The target is a RidA family protein from Actinomycetota.

Target sequence: MAAPVAAYAHGVHVPAGSELIFSSGVVPTKRDGSVPATIGEQASVVWQNISAILAEGSMTLRDVVSVTTYVVNSVDLADQLKIVMAARDVALAGHRAASTLVTVPALARSEWLIEISVVAARQPNS

Starting minibinder: SRVYRVLDILEEYADDDDDVRNVLDYFIRQGADDDDLELMKEVVLPILRQGHKEAYDRVKAVFDNN

Co-folded model of the target and the binder:
Amino acid sequence: MAAPVAAYAHGVHVPAGSELIFSSGVVPTKRDGSVPATIGEQASVVWQNISAILAEGSMTLRDVVSVTTYVVNSVDLADQLKIVMAARDVALAGHRAASTLVTVPALARSEWLIEISVVAARQPNS
Amino acid sequence: SRVYRVLDILEEYADDDDDVRNVLDYFIRQGADDDDLELMKEVVLPILRQGHKEAYDRVKAVFDNN
């Protein structure tokens, strides 16, 4: 039986002694302070921001063990969610993390359509 | 079809850029077809805009042309 390419894992074991990074909720603000208009562009910016946060702790997206995604509810929600999930799967490039995606009525700023937090872990002596 | 034209363009840049490789591989693995064109536009263009202007312009032209 061929194993399917899974977008996420049901659970991820983190060994004792692992180094951990917990991100805040990461928002789609570019370095210049601007926020793109579309959820696809916002998701790309969020994943770039996550990668930069992890790099400060000498980790990469391949170290991500948990992803929590918040998406603002809209009349186009089904199409928006397809974009968000595709952007996540592209960013993780086949790496499987535990994943929760929920919709919310609003985020702290009206221009934010998506916010993502992650936990990353690097095993001891790896 | 426009799907295949987009994938062909992405293939040209995929060896030089991991982000292009990753988005190409995703849509190949998904078996993308014409029903996926809007999804491809919304996922591919933002990635290309952030680091690959030549590929961005070529792919955008495919979406802008019928």

Every structure and outcome here is a computed prediction, and none has been tested by experiment.

What does I47R+R49M do to the binder's affinity for the target? It lowers predicted affinity sharply. In the starting design, Ile47 on the binder's third helix only grazes the target's Ser44 and Val90, while nearby Arg49 forms a salt bridge with target Glu41. The variant has no reliable bound structure. Losing the bridge or placing a charge beside a valine could each be costly, but the two cannot be separated here. The starting design remains the incumbent.

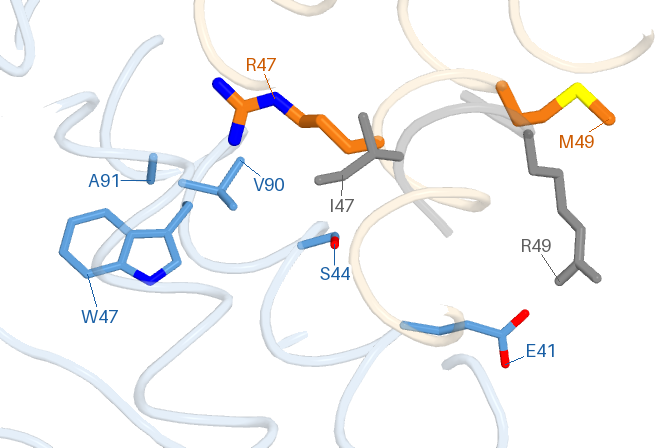
I47R+R49M, with old side chains in gray, new ones in orange, and target residues including Glu41, Ser44 and Val90 in blue. Only one of the repeated predictions is pictured each time, with dashes for its possible hydrogen bonds; some don't hold up in repeat predictions, and the text doesn't count them.

Is Q50L likely to harm binding? No, it is predicted to be neutral. Binder Gln50, on the third helix, rests against target Gln48, and leucine additionally reaches Ser44 and Val45. The binder's Asn22 and Ile47 also settle against target Val90. The broader contact brings no clear advantage, so the incumbent stays.

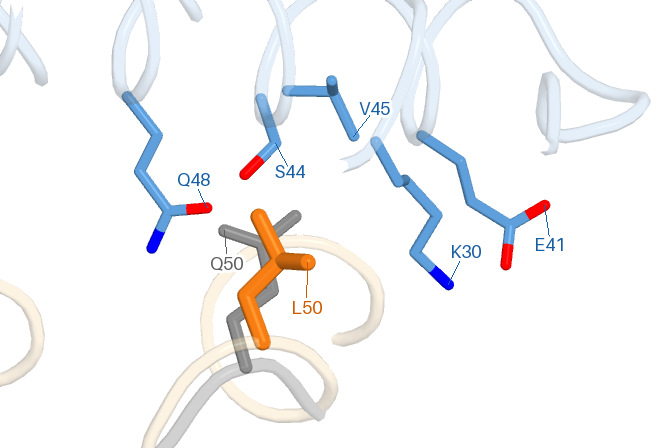
Q50L beside target residues including Ser44, Val45 and Gln48.

What is the verdict on Y26E? It is predicted to be strongly detrimental. Tyr26, on the binder's second helix, lies across the target's Ala86, Asp89 and Val90. Glutamate loses touch with Ala86 and brings a negative charge close to Asp89. Repulsion probably compounds the loss of the ring, and tyrosine is kept.

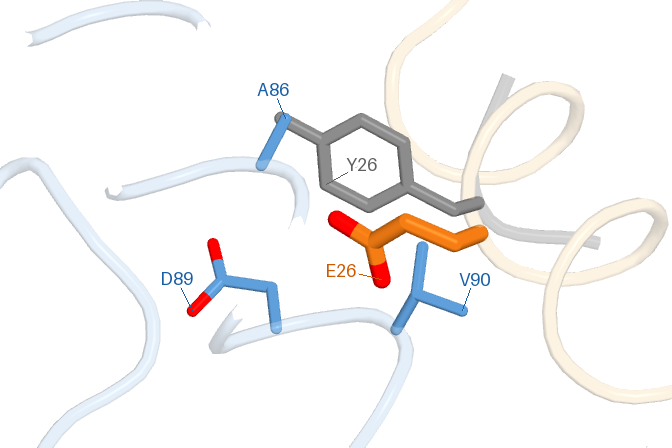
Y26E with the target's Ala86, Asp89 and Val90.

Is the N22Y+I47Y variant affinity-enhancing, affinity-reducing or neutral? It is modelled as strongly affinity-reducing. Asn22, on the binder's second helix, touches target Ala93, and tyrosine extends that to Val90 and Gly94. Binder Tyr47 also meets Val90. Elsewhere, binder Glu42 gains hydrogen bonds to target Thr38 and the Gly40 backbone, and binder Val43 reaches target Ala86. These gains do not explain the decline, though one or both rings may be too bulky. Neither mutation is kept.

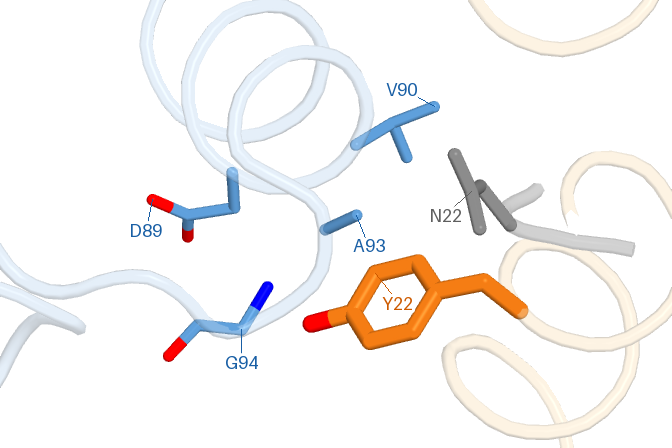
N22Y with the target's Asp89, Val90, Ala93 and Gly94.

How does L39Y affect affinity? Predicted affinity falls steeply. Leu39, on the binder's third helix, nestles against the target's Lys82 and Ile83. Tyrosine keeps both and adds Ala86, with further packing appearing along that binder helix. Leucine stays, perhaps because it fits the isoleucine and the lysine's hydrocarbon stem better than a long, rigid ring does.

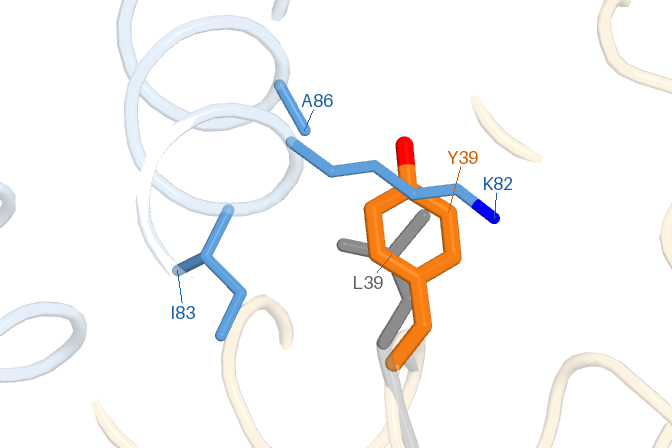
L39Y next to the target's Lys82, Ile83 and Ala86.

Is Y26F+L39I likely to hurt binding? Yes, it is predicted to be harmful. Both binder positions keep their target partners. Binder Glu42 gains hydrogen bonds to target Thr38 and the Gly40 backbone, while binder Pro46 loses contact with Gly40. The missing hydroxyl or isoleucine's different branching might shift the fit, but neither can be singled out. The incumbent stands.

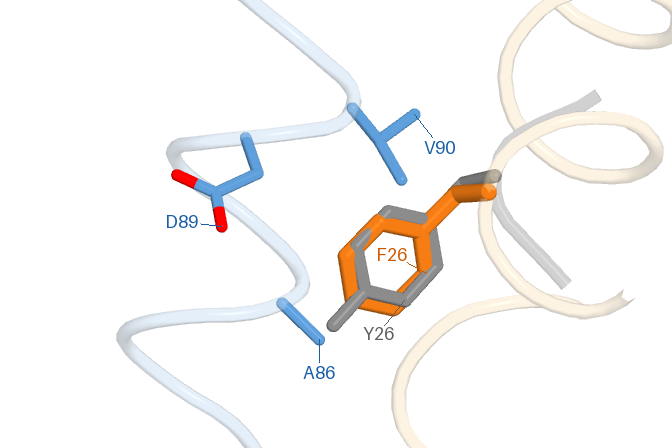
Y26F alongside the target's Ala86, Asp89 and Val90.

And the verdict on Y26L+R29K? The prediction is strongly detrimental, and the pair is dropped. Leucine at binder position 26 holds on to the target's Ala86 and Val90 but no longer reaches Asp89. Position 29, further along the same helix, makes no lasting target contact as arginine or lysine. Suspicion falls on the lost ring, although this variant alone cannot settle it.

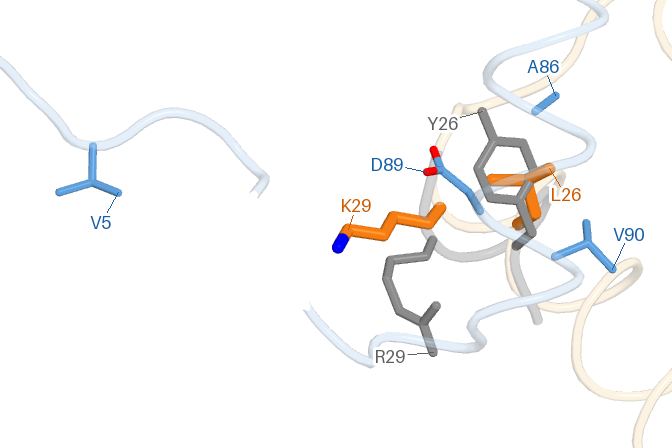
Y26L+R29K with the target's Val5, Ala86, Asp89 and Val90.

Does V43A enhance affinity, reduce it or leave it alone? It reduces predicted affinity. On the binder's third helix, alanine still touches target Ile83, as valine did. However, binder Val23 loses contact with target Val90 while binder Ile47 gains it. The smaller side chain may let the helices settle less favorably, so Val43 stays.

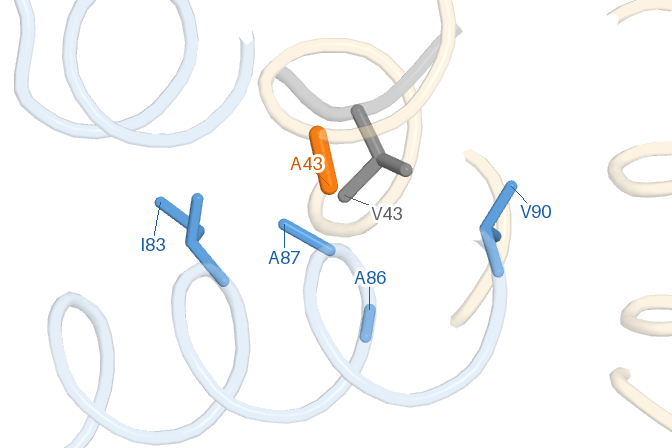
V43A near the target's Ile83, Ala86, Ala87 and Val90.

What does L39Q do to affinity? It lowers the computed affinity greatly. Binder Leu39 sat against the target's Lys82 and Ile83, but with glutamine the binder cannot be placed with confidence. A polar amide is probably a poor substitute on this greasy patch, and leucine is retained.

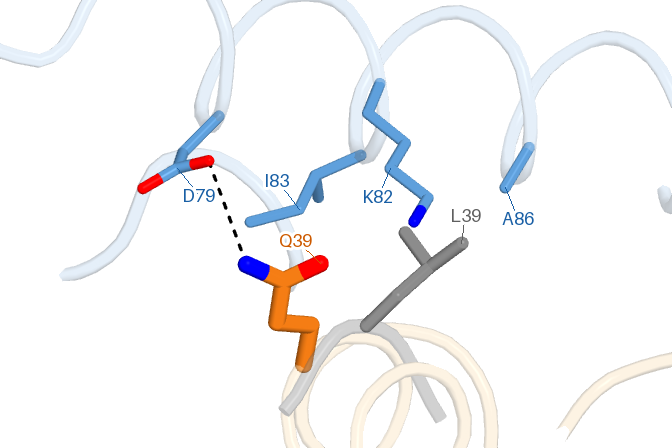
L39Q with the target's Asp79, Lys82, Ile83 and Ala86.

Is A14G+E42A likely to be harmful to binding? No, the prediction is neutral. Position 14, in the binder's first helix, has no stable target contact before or after. On the third helix, Ala42 touches target Ile83 as Glu42 did, suggesting that this contact needs no carboxylate. The incumbent is unchanged.

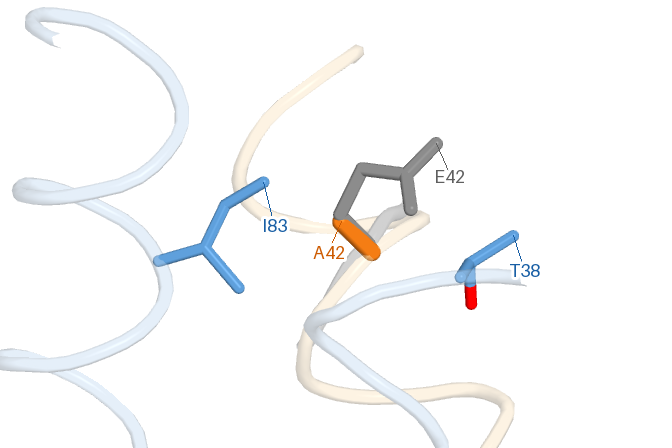
E42A beside the target's Thr38 and Ile83.

What is the verdict on N22W? It is modelled as severely detrimental. Binder Asn22 lay against target Ala93, whereas the tryptophan variant yields no trustworthy bound arrangement. Together with the earlier variant containing N22Y, this suggests that large rings suit the position poorly. Asparagine remains.

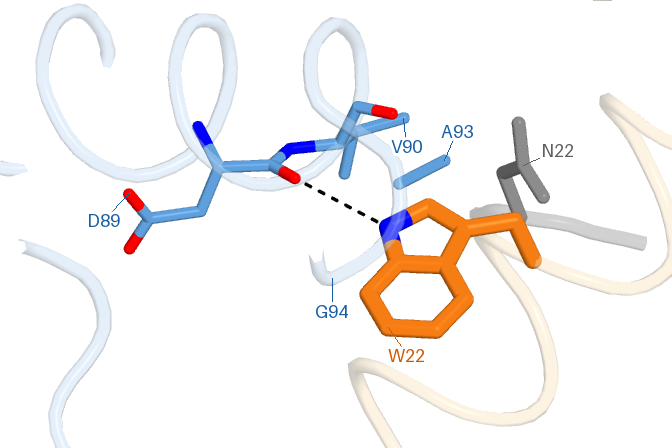
N22W near the target's Asp89, Val90, Ala93 and Gly94.

Does R29K count as affinity-enhancing, affinity-reducing or neutral? It is predicted to be neutral and is not adopted. Neither side chain at binder position 29 steadily engages the target. That makes Y26L the likely cause of the large decline seen with Y26L+R29K.

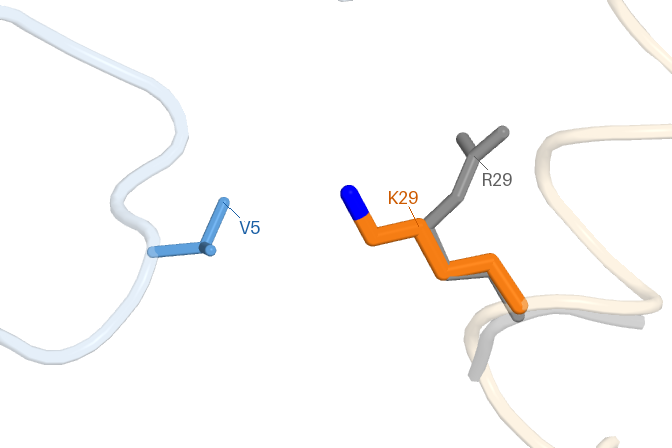
R29K with the target's Val5.

What does V23L do to the binder's affinity? It raises predicted affinity. Leucine, on the binder's second helix, presses against target Val90 as valine did. Binder Asn22 now meets Val90 too, and binder Gln50 reaches target Ser44. The slightly longer hydrophobic side chain plausibly fills the space beside Val90 more snugly. This variant becomes the incumbent.

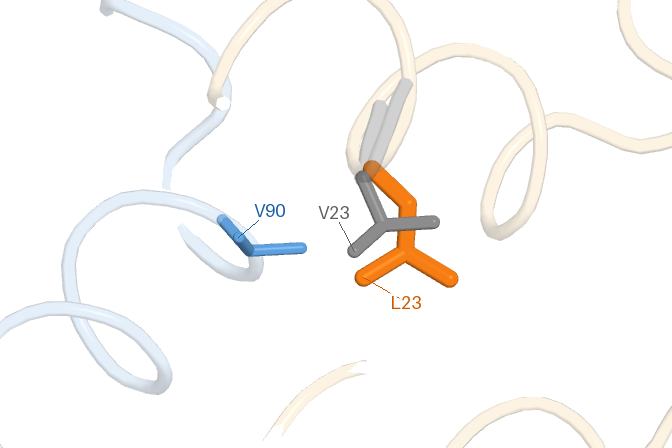
V23L beside the target's Val90.

Is adding E42A+G51S likely to harm binding? No, it is predicted to be beneficial. Binder position 42 keeps its contact with target Ile83, while position 51, also on the third helix, has no persistent target contact as glycine or serine. The contacts do not explain the gain. Both substitutions could favor a helix, but E42A previously appeared only in a neutral pair on a different background, so neither earns sole credit. Both join V23L in the new incumbent.

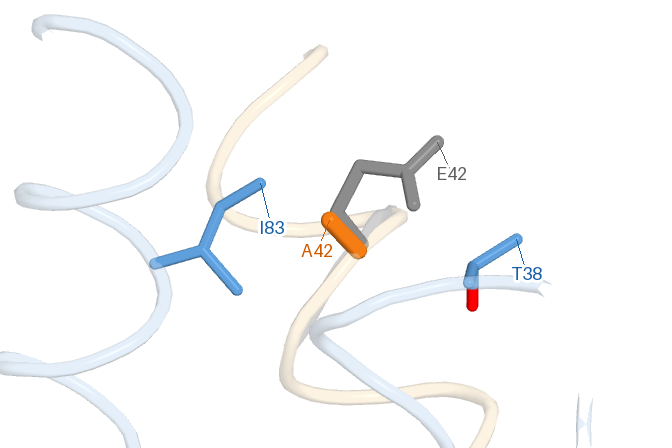
E42A with the target's Thr38 and Ile83.

The verdict on Q50M? It is predicted to be neutral. Methionine keeps binder Gln50's contact with target Gln48 and also lies against Ser44. As with leucine, a more hydrophobic side chain here offers no evident benefit, so glutamine stays.

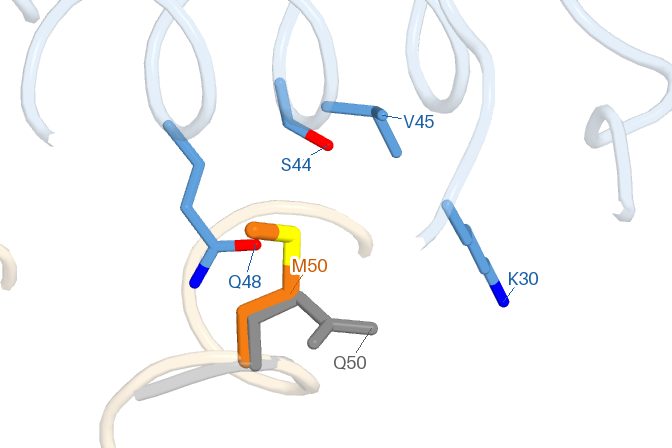
Q50M among the target's Lys30, Ser44, Val45 and Gln48.

Does D25N+G31Q enhance affinity, reduce it or do neither? Neither, as predicted affinity holds about steady. Binder position 25 lies on the second helix and position 31 in a loop, and neither maintains contact with the target before or after mutation. The incumbent is retained.

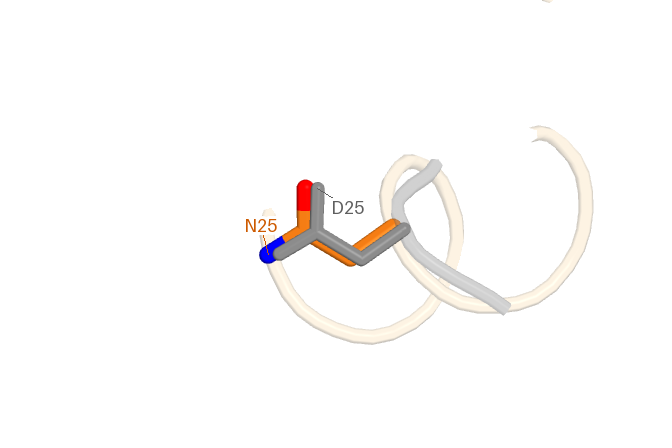
D25N on the binder, with no target residue close enough to be drawn.

The best design overall carries V23L+E42A+G51S. It is predicted to bind better than the starting design, and its interface is modelled with confidence.

Final sequence: SRVYRVLDILEEYADDDDDVRNLLDYFIRQGADDDDLELMKAVVLPILRQSHKEAYDRVKAVFDNN

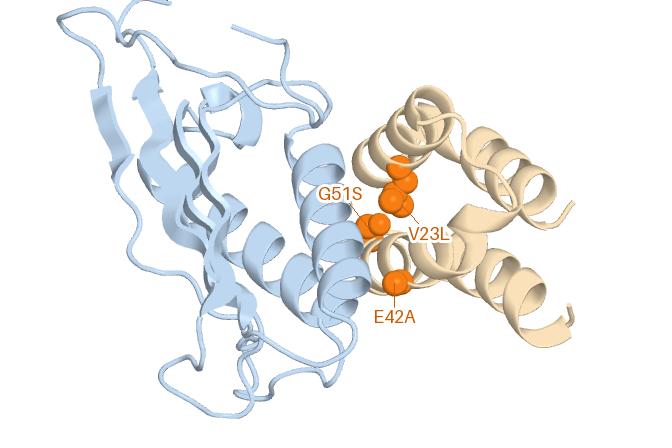
The final complex, with the target in pale blue, the binder in pale orange, and the side chains changed by V23L+E42A+G51S as orange spheres.

The predictions favor a binder that lays closely fitted, mostly hydrophobic side chains along the target helix bearing Ile83, Ala86 and Val90. On the binder's second helix, that means leucine at 23 against target Val90, tyrosine at 26 across target Ala86, Asp89 and Val90, and a modest residue such as asparagine at 22. On the third helix, it means leucine at 39 and valine at 43 against target Ile83, with alanine sufficient at 42 and Ile47 beside target Val90.

Binder Pro46 rests on the target's Gly40 and Glu41, and binder position 50 accepts glutamine, leucine or methionine against target Gln48. The starting salt bridge from binder Arg49 is not among the final contacts, so its value remains uncertain. The predictions argue against large rings at binder position 22, an acid or a smaller aliphatic side chain at 26, tyrosine or glutamine at 39, and trimming 43 to alanine. Touching more of this target does not by itself improve predicted binding, and the size and shape of each side chain appear to matter more.